# Mutational analysis of a minibinder against PatD

The starting design was a helical minibinder of 63 residues, set against the bacterial heterocyst frequency control protein PatD. All structures and binding effects described here were model predictions, and experiments might show otherwise.

Target sequence: MNAAGRWQGKSMTQFESCEQMPTLPPEYFQTYQQLQQQVTEVSQAIAENKNSASLKATVADLQTFFQTHVWILDLDELDPAVAHQVQSFNVEIDKQLRLLSMDVMFLHAAKQATTTEQRLNHMRDRLTLLLRYCHGLLENR

Starting binder sequence: DVREELKKAIEKLKEMSKRGLTAEEEELFRALKQQVKDSDPEEFKAVYKIAKALLELIESDRQ

This is the structural model for those sequences.
């Protein structure tokens, strides 16, 4: 099962192959595992009904980790195709994290229960997408 | 003056909206406008921080 990076344009032998995801060196892989854990912690805080101040702090920690450990990764040492793919994921992750930060700012300022629930729903959707990006990067060892 | 700075930020966002915002950016702009309506003047410093963050988000997407 586990297709390991076979593409339609190469000597494809088995149809069930999964689409290629980047193969990351161990130090890059470990960094994205930590990112995935931080995203999961935000999801858990929402599921545990943590207050907006706690959510704000947890999202701030995630944002800080991304900026200081993930965004700064030197992609020039990767194979060019892998580097391009990782960069594309990082751009999308950065965008979603900035939107998540906006969500938590509005959540913290919200005065109405309907506004609060709408923000939490937006946050849940972004976290689901962020987990998909992390899984995509981590599935190709 | 935070009230005047907030007004300037909203006017800039209105101009950006005329040129086109993504659906997510439009939702955030609607939320900001509602937050201004819901907020007392002493809360405008916090609302301005949201407005400034939204401007930065929109500007960073236009590379």
């Amino acid at each position: 099962m586990n297709a390991a990076g076979r593409w339609q344009g190469k000597s494809m032998t088995q149809f069930e192959s999964c689409e290629q995801m980047p193969t990351l060196p161990p130090e890059y892989f470990q960094t994205y595992q930590q990112l995935q854990q931080q995203v999961t912690e935000v999801s858990q805080a929402i599921a545990e009904n943590k207050n907006s101040a706690s959510l704000k702090a947890t999202v701030a920690d995630l944002q800080t980790f991304f900026q200081t450990h993930v965004w700064i990764l030197d992609l020039d040492e990767l194979d060019p195709a892998v580097a391009h793919q990782v960069q594309s994921f990082n751009v999308e992750i950065d965008k979603q994290l900035r939107l998540l930060s906006m969500d938590v700012m509005f959540l913290h300022a919200a005065k109405q229960a309907t506004t609060t629930e709408q923000r939490l729903n937006h946050m849940r959707d972004r976290l689901t997408l962020l987990l998909r990006y992390c899984h995509g990067l981590l599935e190709n060892r | 003056d935070v009230r005047e700075e907030l007004k300037k930020a909203i006017e800039k966002l209105k101009e950006m909206s005329k040129r086109g915002l993504t659906a997510e950016e439009e939702e955030l702009f609607r939320a900001l406008k509602q937050q201004v309506k819901d907020s007392d003047p002493e809360e405008f410093k916090a609302v301005y921080k949201i407005a400034k963050a939204l401007l930065e988000l929109i500007e960073s997407d236009r590379q």

The binder met the target with its second and third helices. Its L28, A31, L32, I50 and A53 covered a hydrophobic patch formed by target M102, M105 and F106, while its L57 lay against target R98 and L99. Around this core, binder E24, E27 and E43 formed salt bridges with target R126, R119 and K111, respectively. Hydrogen bonds linked binder Q35, D38 and S60 to target A109, K111 and R98. Each round mutated the best design so far, termed the reference, and was judged against it.

## 1. A46E+K52Q

Neither A46 nor K52, both in helix 3, had a persistent target contact. Relative to the reference, A46E+K52Q did not appreciably alter the predicted association. E46 only grazed target K56, and Q52 stayed clear of the interface, which probably explains the neutral result. The starting design remained the reference.

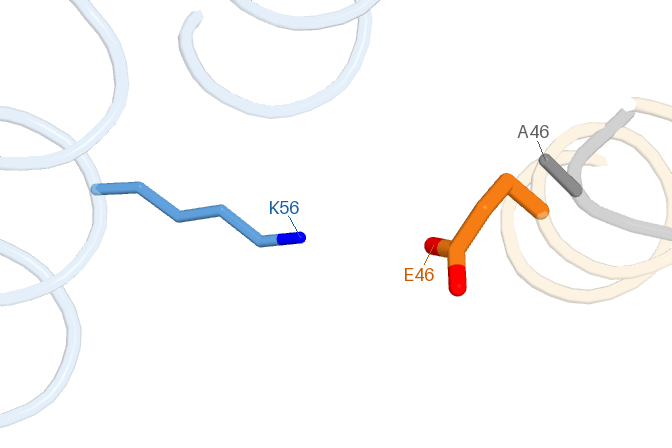
A46E near target K56, with the old side chain in gray, the new one in orange and target residues in blue. Here and below, any dashes link polar atoms that lie close in one sampled model; the discussion ignores those that don't recur across predictions.

## 2. Q35L+A46E

Q35, in helix 2, rested on target A109 and hydrogen-bonded to its backbone, whereas A46 had no partner. Q35L+A46E left the predicted affinity about as it was and was not retained. L35 packed against target F106 and A109, E46 made no lasting contact, and binder L57 reached target M102. The added packing may have been offset by the loss of hydrogen bonds from binder positions 35 and 38.

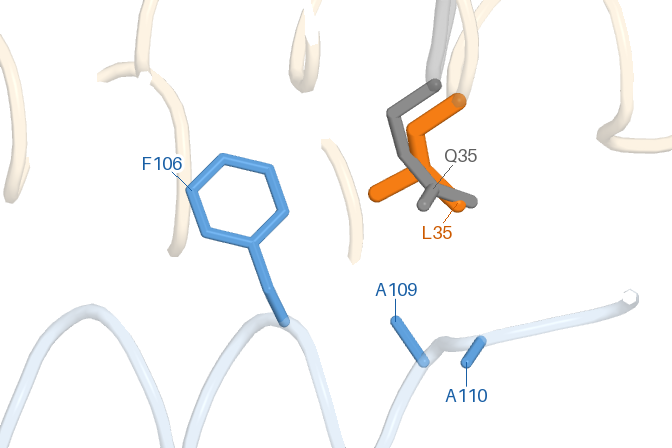
Q35L beside target F106, A109 and A110.

## 3. E27N+L32V

This round concerned two helix 2 residues: E27, paired with target R119, and L32, lying on target F106. The mutations hurt modelled binding. N27 lost the salt bridge, and although V32 still touched F106, binder L28 no longer did. Both the missing charge and looser packing around the aromatic ring could have contributed.

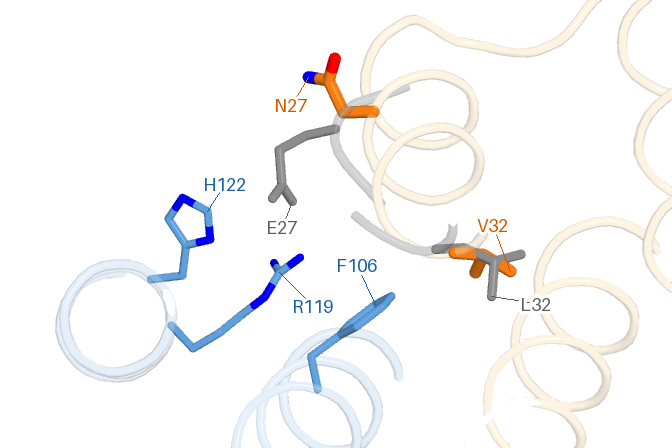
E27N+L32V with target F106, R119 and H122.

## 4. D40R+A53L

Loop residue D40 lay just within reach of target K111, and A53 in helix 3 sat against target M102 and M105. Compared with the reference, the computed outcome of D40R+A53L was negative for binding. R40 placed a positive charge near K111, while L53 kept both methionine contacts. Repulsion was a plausible cause, although crowding by the larger leucine could not be excluded.

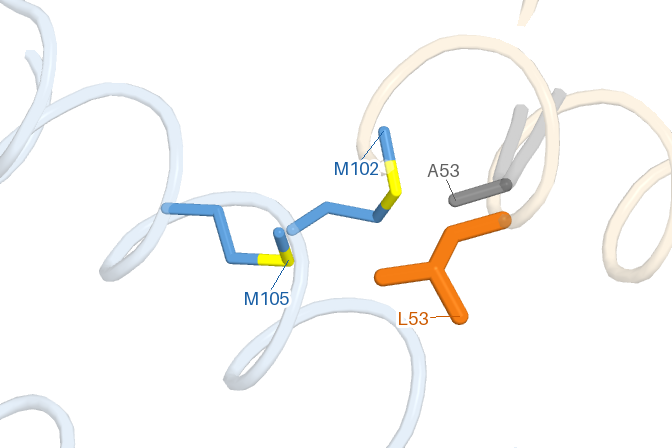
A53L against target M102 and M105.

## 5. E27Q+L32V

The glutamate bridging to target R119 was next replaced by glutamine, again with valine for the leucine on target F106. The E27Q+L32V variant was expected to bind far less tightly than the reference. Q27 found no stable partner, and binder L28 again left F106. Glutamine preserves the length of glutamate, so reach without charge appeared insufficient, at least alongside L32V.

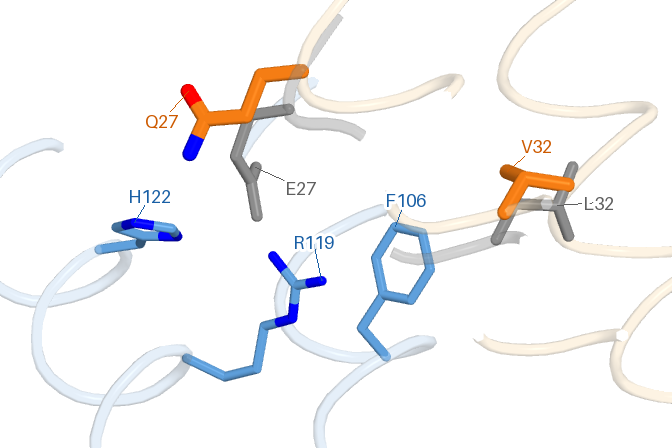
E27Q+L32V with target F106, R119 and H122.

## 6. E24L+L32I

In helix 2, E24 paired with target R126 and L32 contacted target F106. In short, the prediction for E24L+L32I was much worse binding. The variant could not be placed reliably on the target, so its contacts were unknown. Losing the salt bridge may have removed an anchor, and β-branched isoleucine may have suited the helix less well than leucine.

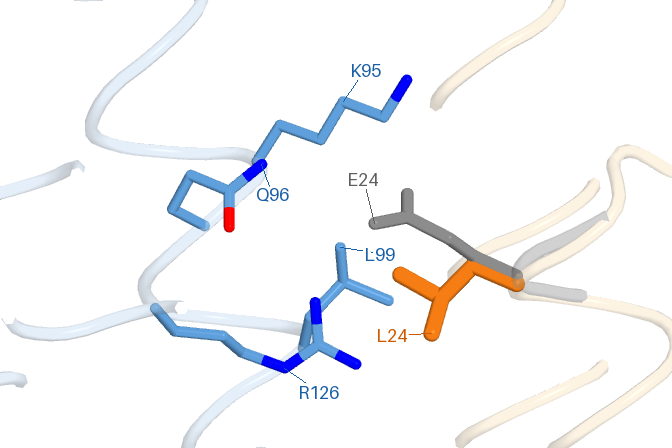
E24L, overlaid on the reference pose, near target K95, Q96, L99 and R126.

## 7. K8A+Q35K

K8 in helix 1 lay outside the interface, while Q35 bonded to the backbone of target A109. Relative to the reference, K8A+Q35K weakened the predicted association. A8 remained out of contact, and K35 kept the backbone bond but brought its charge close to target K111. Binder L32 lost target F106, and binder D38 lost its bond to K111. Repulsion between the lysines probably unsettled this edge.

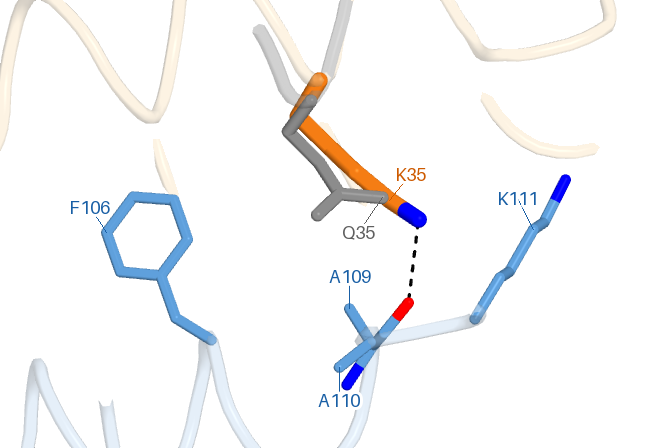
Q35K among target F106, A109, A110 and K111.

## 8. E24R+L32F

These mutations reversed the charge facing target R126 and enlarged a leucine that lay on target F106. E24R+L32F greatly weakened the predicted affinity. The binder adopted a different pose, with R24 hydrogen-bonded to target H108 and F32 merely brushing target M102. An arginine opposite R126 would be repelled, which, perhaps with the added bulk, could explain the move.

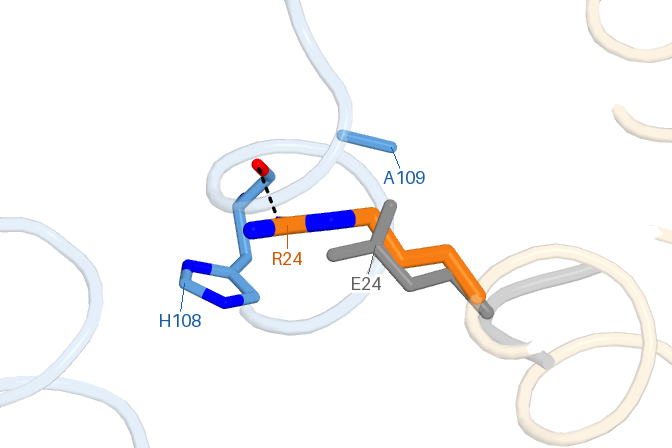
E24R near target H108 and A109, with the old binder overlaid on the new pose.

## 9. E24K+L32Y+D40L

Here the changes fell on E24, the partner of target R126; L32, on target F106; and D40, marginally in contact with target K111. Together they severely hurt modelled binding. No dependable pose emerged, so contacts could not explain the result. The pairing of a cation at position 24 with an aromatic residue at 32 did, however, resemble round 8.

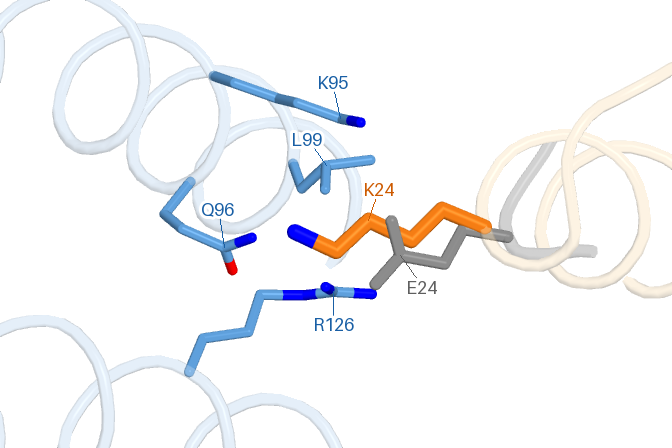
E24K, overlaid on the reference pose, near target K95, Q96, L99 and R126.

## 10. E43L+D61V

At opposite ends of helix 3, E43 formed a salt bridge with target K111 and D61 lightly touched target K95. The computed effect of E43L+D61V on binding was strongly negative. L43 still lay against K111 but could not complement its charge, and V61 had no steady partner. Binder A53 and L57 lost some packing, and binder D38 lost its hydrogen bond. A new bridge from binder E24 to K95 apparently did not compensate for removing two acids beside a basic surface.

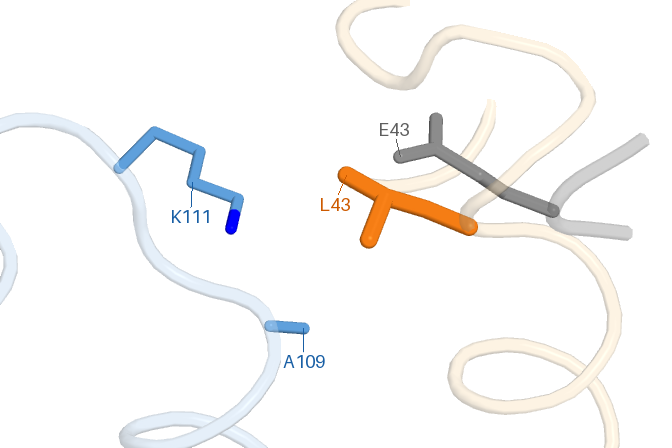
E43L beside target A109 and K111.

## 11. E43S+K49L+I50M

Along helix 3, E43 paired with target K111, K49 skimmed target M105, and I50 covered target M105 and F106. The E43S+K49L+I50M variant was predicted to bind much less tightly than the reference. L49 and M50 reproduced the old contacts, but S43 no longer reached the target. Binder A53 also parted from target M102, and binder S60 from target R98. The missing salt bridge was a likely contributor, as in round 10, though it was not tested alone.

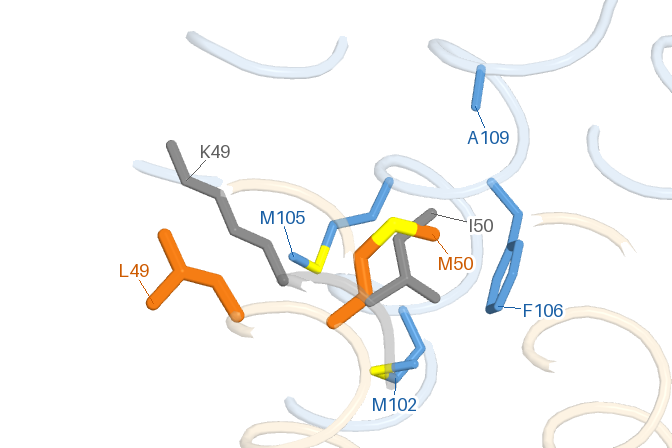
K49L+I50M with target M102, M105, F106 and A109.

## 12. E27A+Q35Y+D38L

E27, Q35 and D38 tied helix 2 to target R119, A109 and K111, respectively, through polar contacts. In brief, E27A+Q35Y+D38L gave far worse predicted binding. Its position on the target was uncertain, leaving no contacts to interpret. Changing several polar anchors at once may have left the helix poorly located.

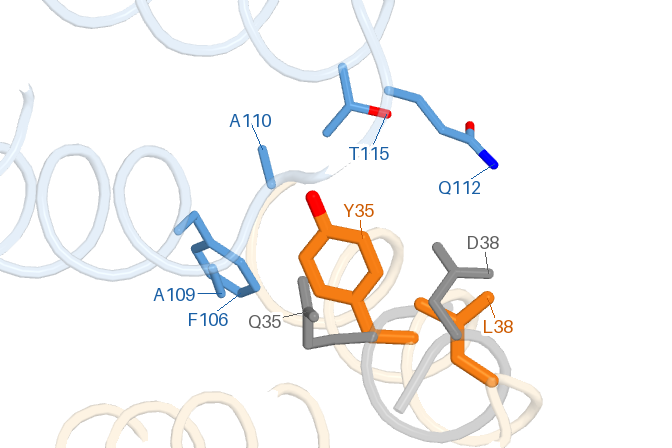
Q35Y+D38L, overlaid on the reference pose, near target F106, A109, Q112 and T115.

## 13. E24V+I50Y+L57V

E24 bridged to target R126, I50 lay on target M105 and F106, and L57 met target R98 and L99. Relative to the reference, E24V+I50Y+L57V weakened the modelled association. The binder settled in another pose, in which Y50 packed into the hydrophobic patch and hydrogen-bonded to target D103, R126 and the L99 backbone. V57 moved onto F106, and V24 scarcely reached target A109. The tyrosine's extensive contacts seemingly did not make up for the original arrangement.

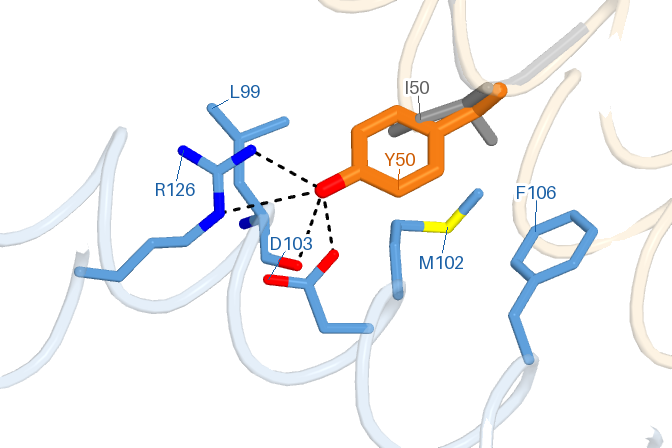
I50Y among target L99, M102, D103, F106 and R126, with the old binder overlaid on the new pose.

## 14. E27L+L28W

E27 paired with target R119, and its neighbour L28 rested on target M102 and F106. E27L+L28W sharply lowered the predicted affinity. W28 spread further, onto target L99 and D103, but L27 made no lasting contact and binder L32 lost F106. Although binder D40 gained a bridge to target K111, the loss of the R119 pairing and possible crowding by tryptophan probably weighed more.

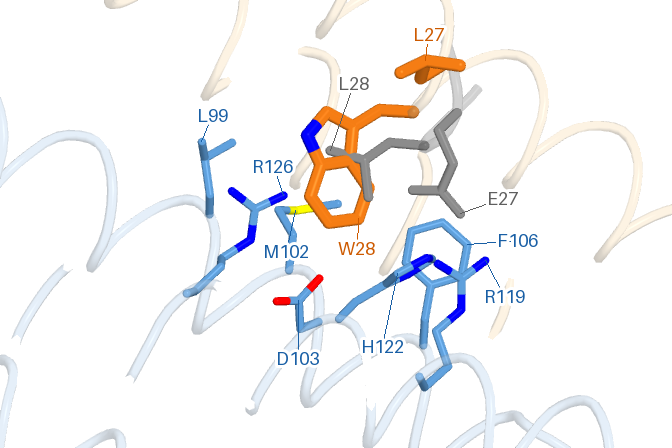
E27L+L28W with target L99, M102, D103, F106 and R119.

## 15. E24D+K49Q

This round shortened the acid paired with target R126 and neutralized a lysine that skimmed target M105. E24D+K49Q helped predicted binding, and the variant replaced the starting design as the reference. D24 kept the salt bridge and added packing against target L99, while Q49 remained peripheral. The shorter acid may have fitted more snugly, and removing a positive charge may have suited the basic target surface, but the two effects were not separated.

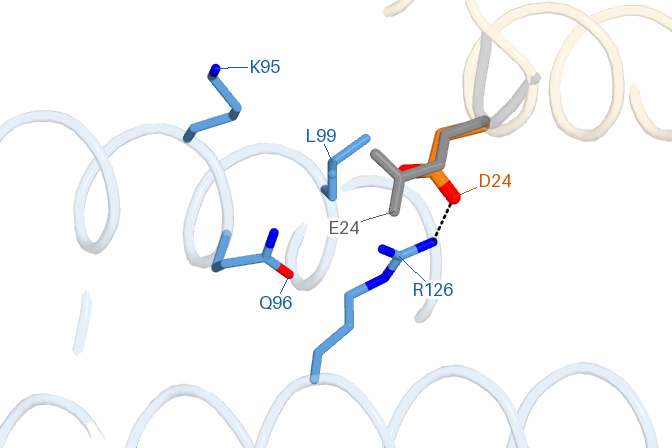
E24D near target K95, Q96, L99 and R126.

## 16. Q35L+E43D+A46E

In the new reference, Q35 bonded to the backbone of target A109, E43 paired with target K111, and A46 had no partner. The computed outcome of Q35L+E43D+A46E was positive for binding, and all three mutations joined E24D+K49Q in the reference.

L35 packed against target F106 and A109, D43 preserved the salt bridge, and E46 lay on A109 while hydrogen-bonding to target H108. Binder E27 gained a hydrogen bond to target H122, and binder D38 exchanged its backbone bond to K111 for packing there and a bond to target Q112. Because Q35L+A46E had been neutral in round 2, the gain seemed to depend on E43D, the round 15 mutations, or both. Shorter acids may have let the helices settle closer to the target.

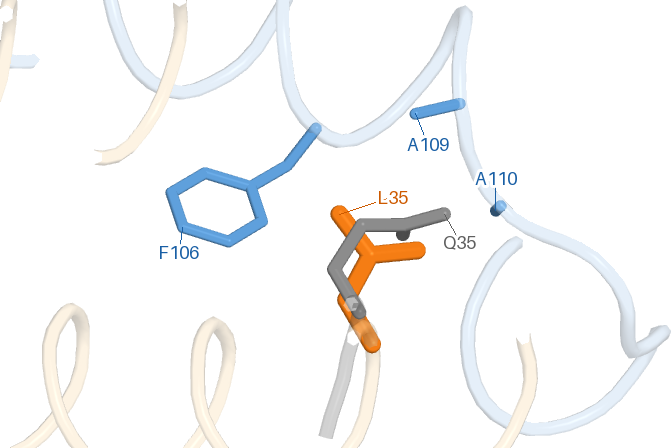
Q35L beside target F106, A109 and A110.

## 17. E27H+D38H

E27 now engaged target R119 and H122, while D38 contacted target K111 and Q112. The E27H+D38H variant was expected to bind far less tightly than the reference and was not retained. H27 still touched H122 but offered R119 only a hydrogen bond, and H38 lost contact with the target. Histidine, being mostly neutral, was probably a poor substitute for acids facing these basic residues.

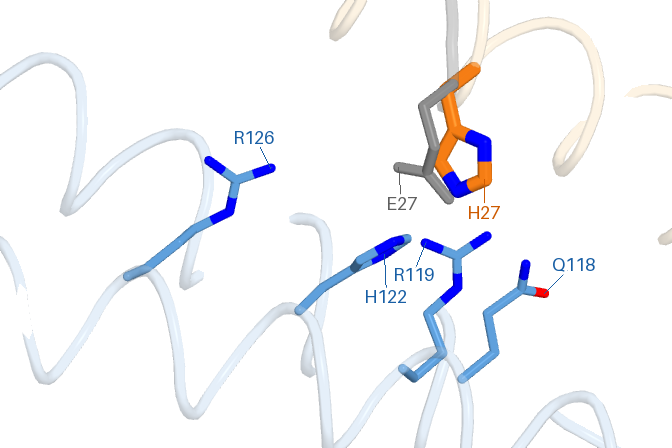
E27H among target Q118, R119, H122 and R126.

## The resulting design and the preferences of PatD

The best design came from round 16 and carried E24D+Q35L+E43D+A46E+K49Q. It was predicted to bind far better than the starting design, with a confidently modelled interface.

Final binder sequence: DVREELKKAIEKLKEMSKRGLTADEEELFRALKQLVKDSDPEDFKEVYQIAKALLELIESDRQ

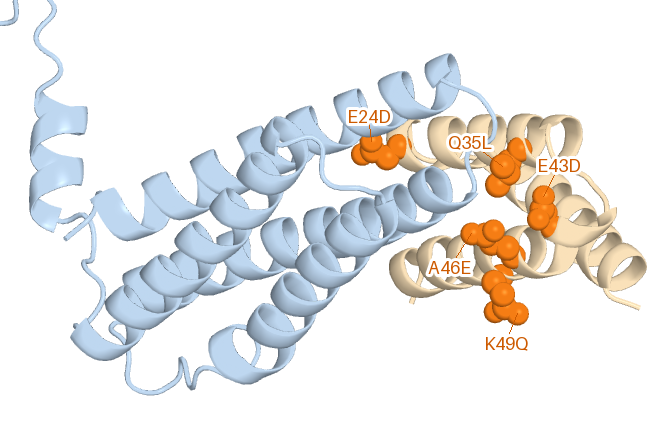
The final complex, with the target in pale blue, the binder in pale orange and side chains that differ from the start as orange spheres.

The predictions favored a core of modestly sized aliphatic side chains. Binder L28, A31, L32, L35 and I50 surrounded target F106, while binder A53 and L57 extended the packing over target M102, M105 and L99. Variants with aromatic residues at binder positions 28, 32, 35 or 50 all fared worse, although each carried other mutations too.

Around that core, the predictions favored an acidic rim: aspartate at binder position 24 for target R126, glutamate at 27 for target R119 and H122, and aspartate at 43 for target K111. Binder D38 and E46 supplied hydrogen bonds to target Q112 and H108, while binder S60 and D61 held target R98 through a hydrogen bond and a salt bridge.

Since mutations were always combined, these preferences rested on recurring patterns. Those patterns argued against removing the negative charge at binder positions 24, 27 or 43, placing a cation near target K111, or adding aromatic bulk to the core.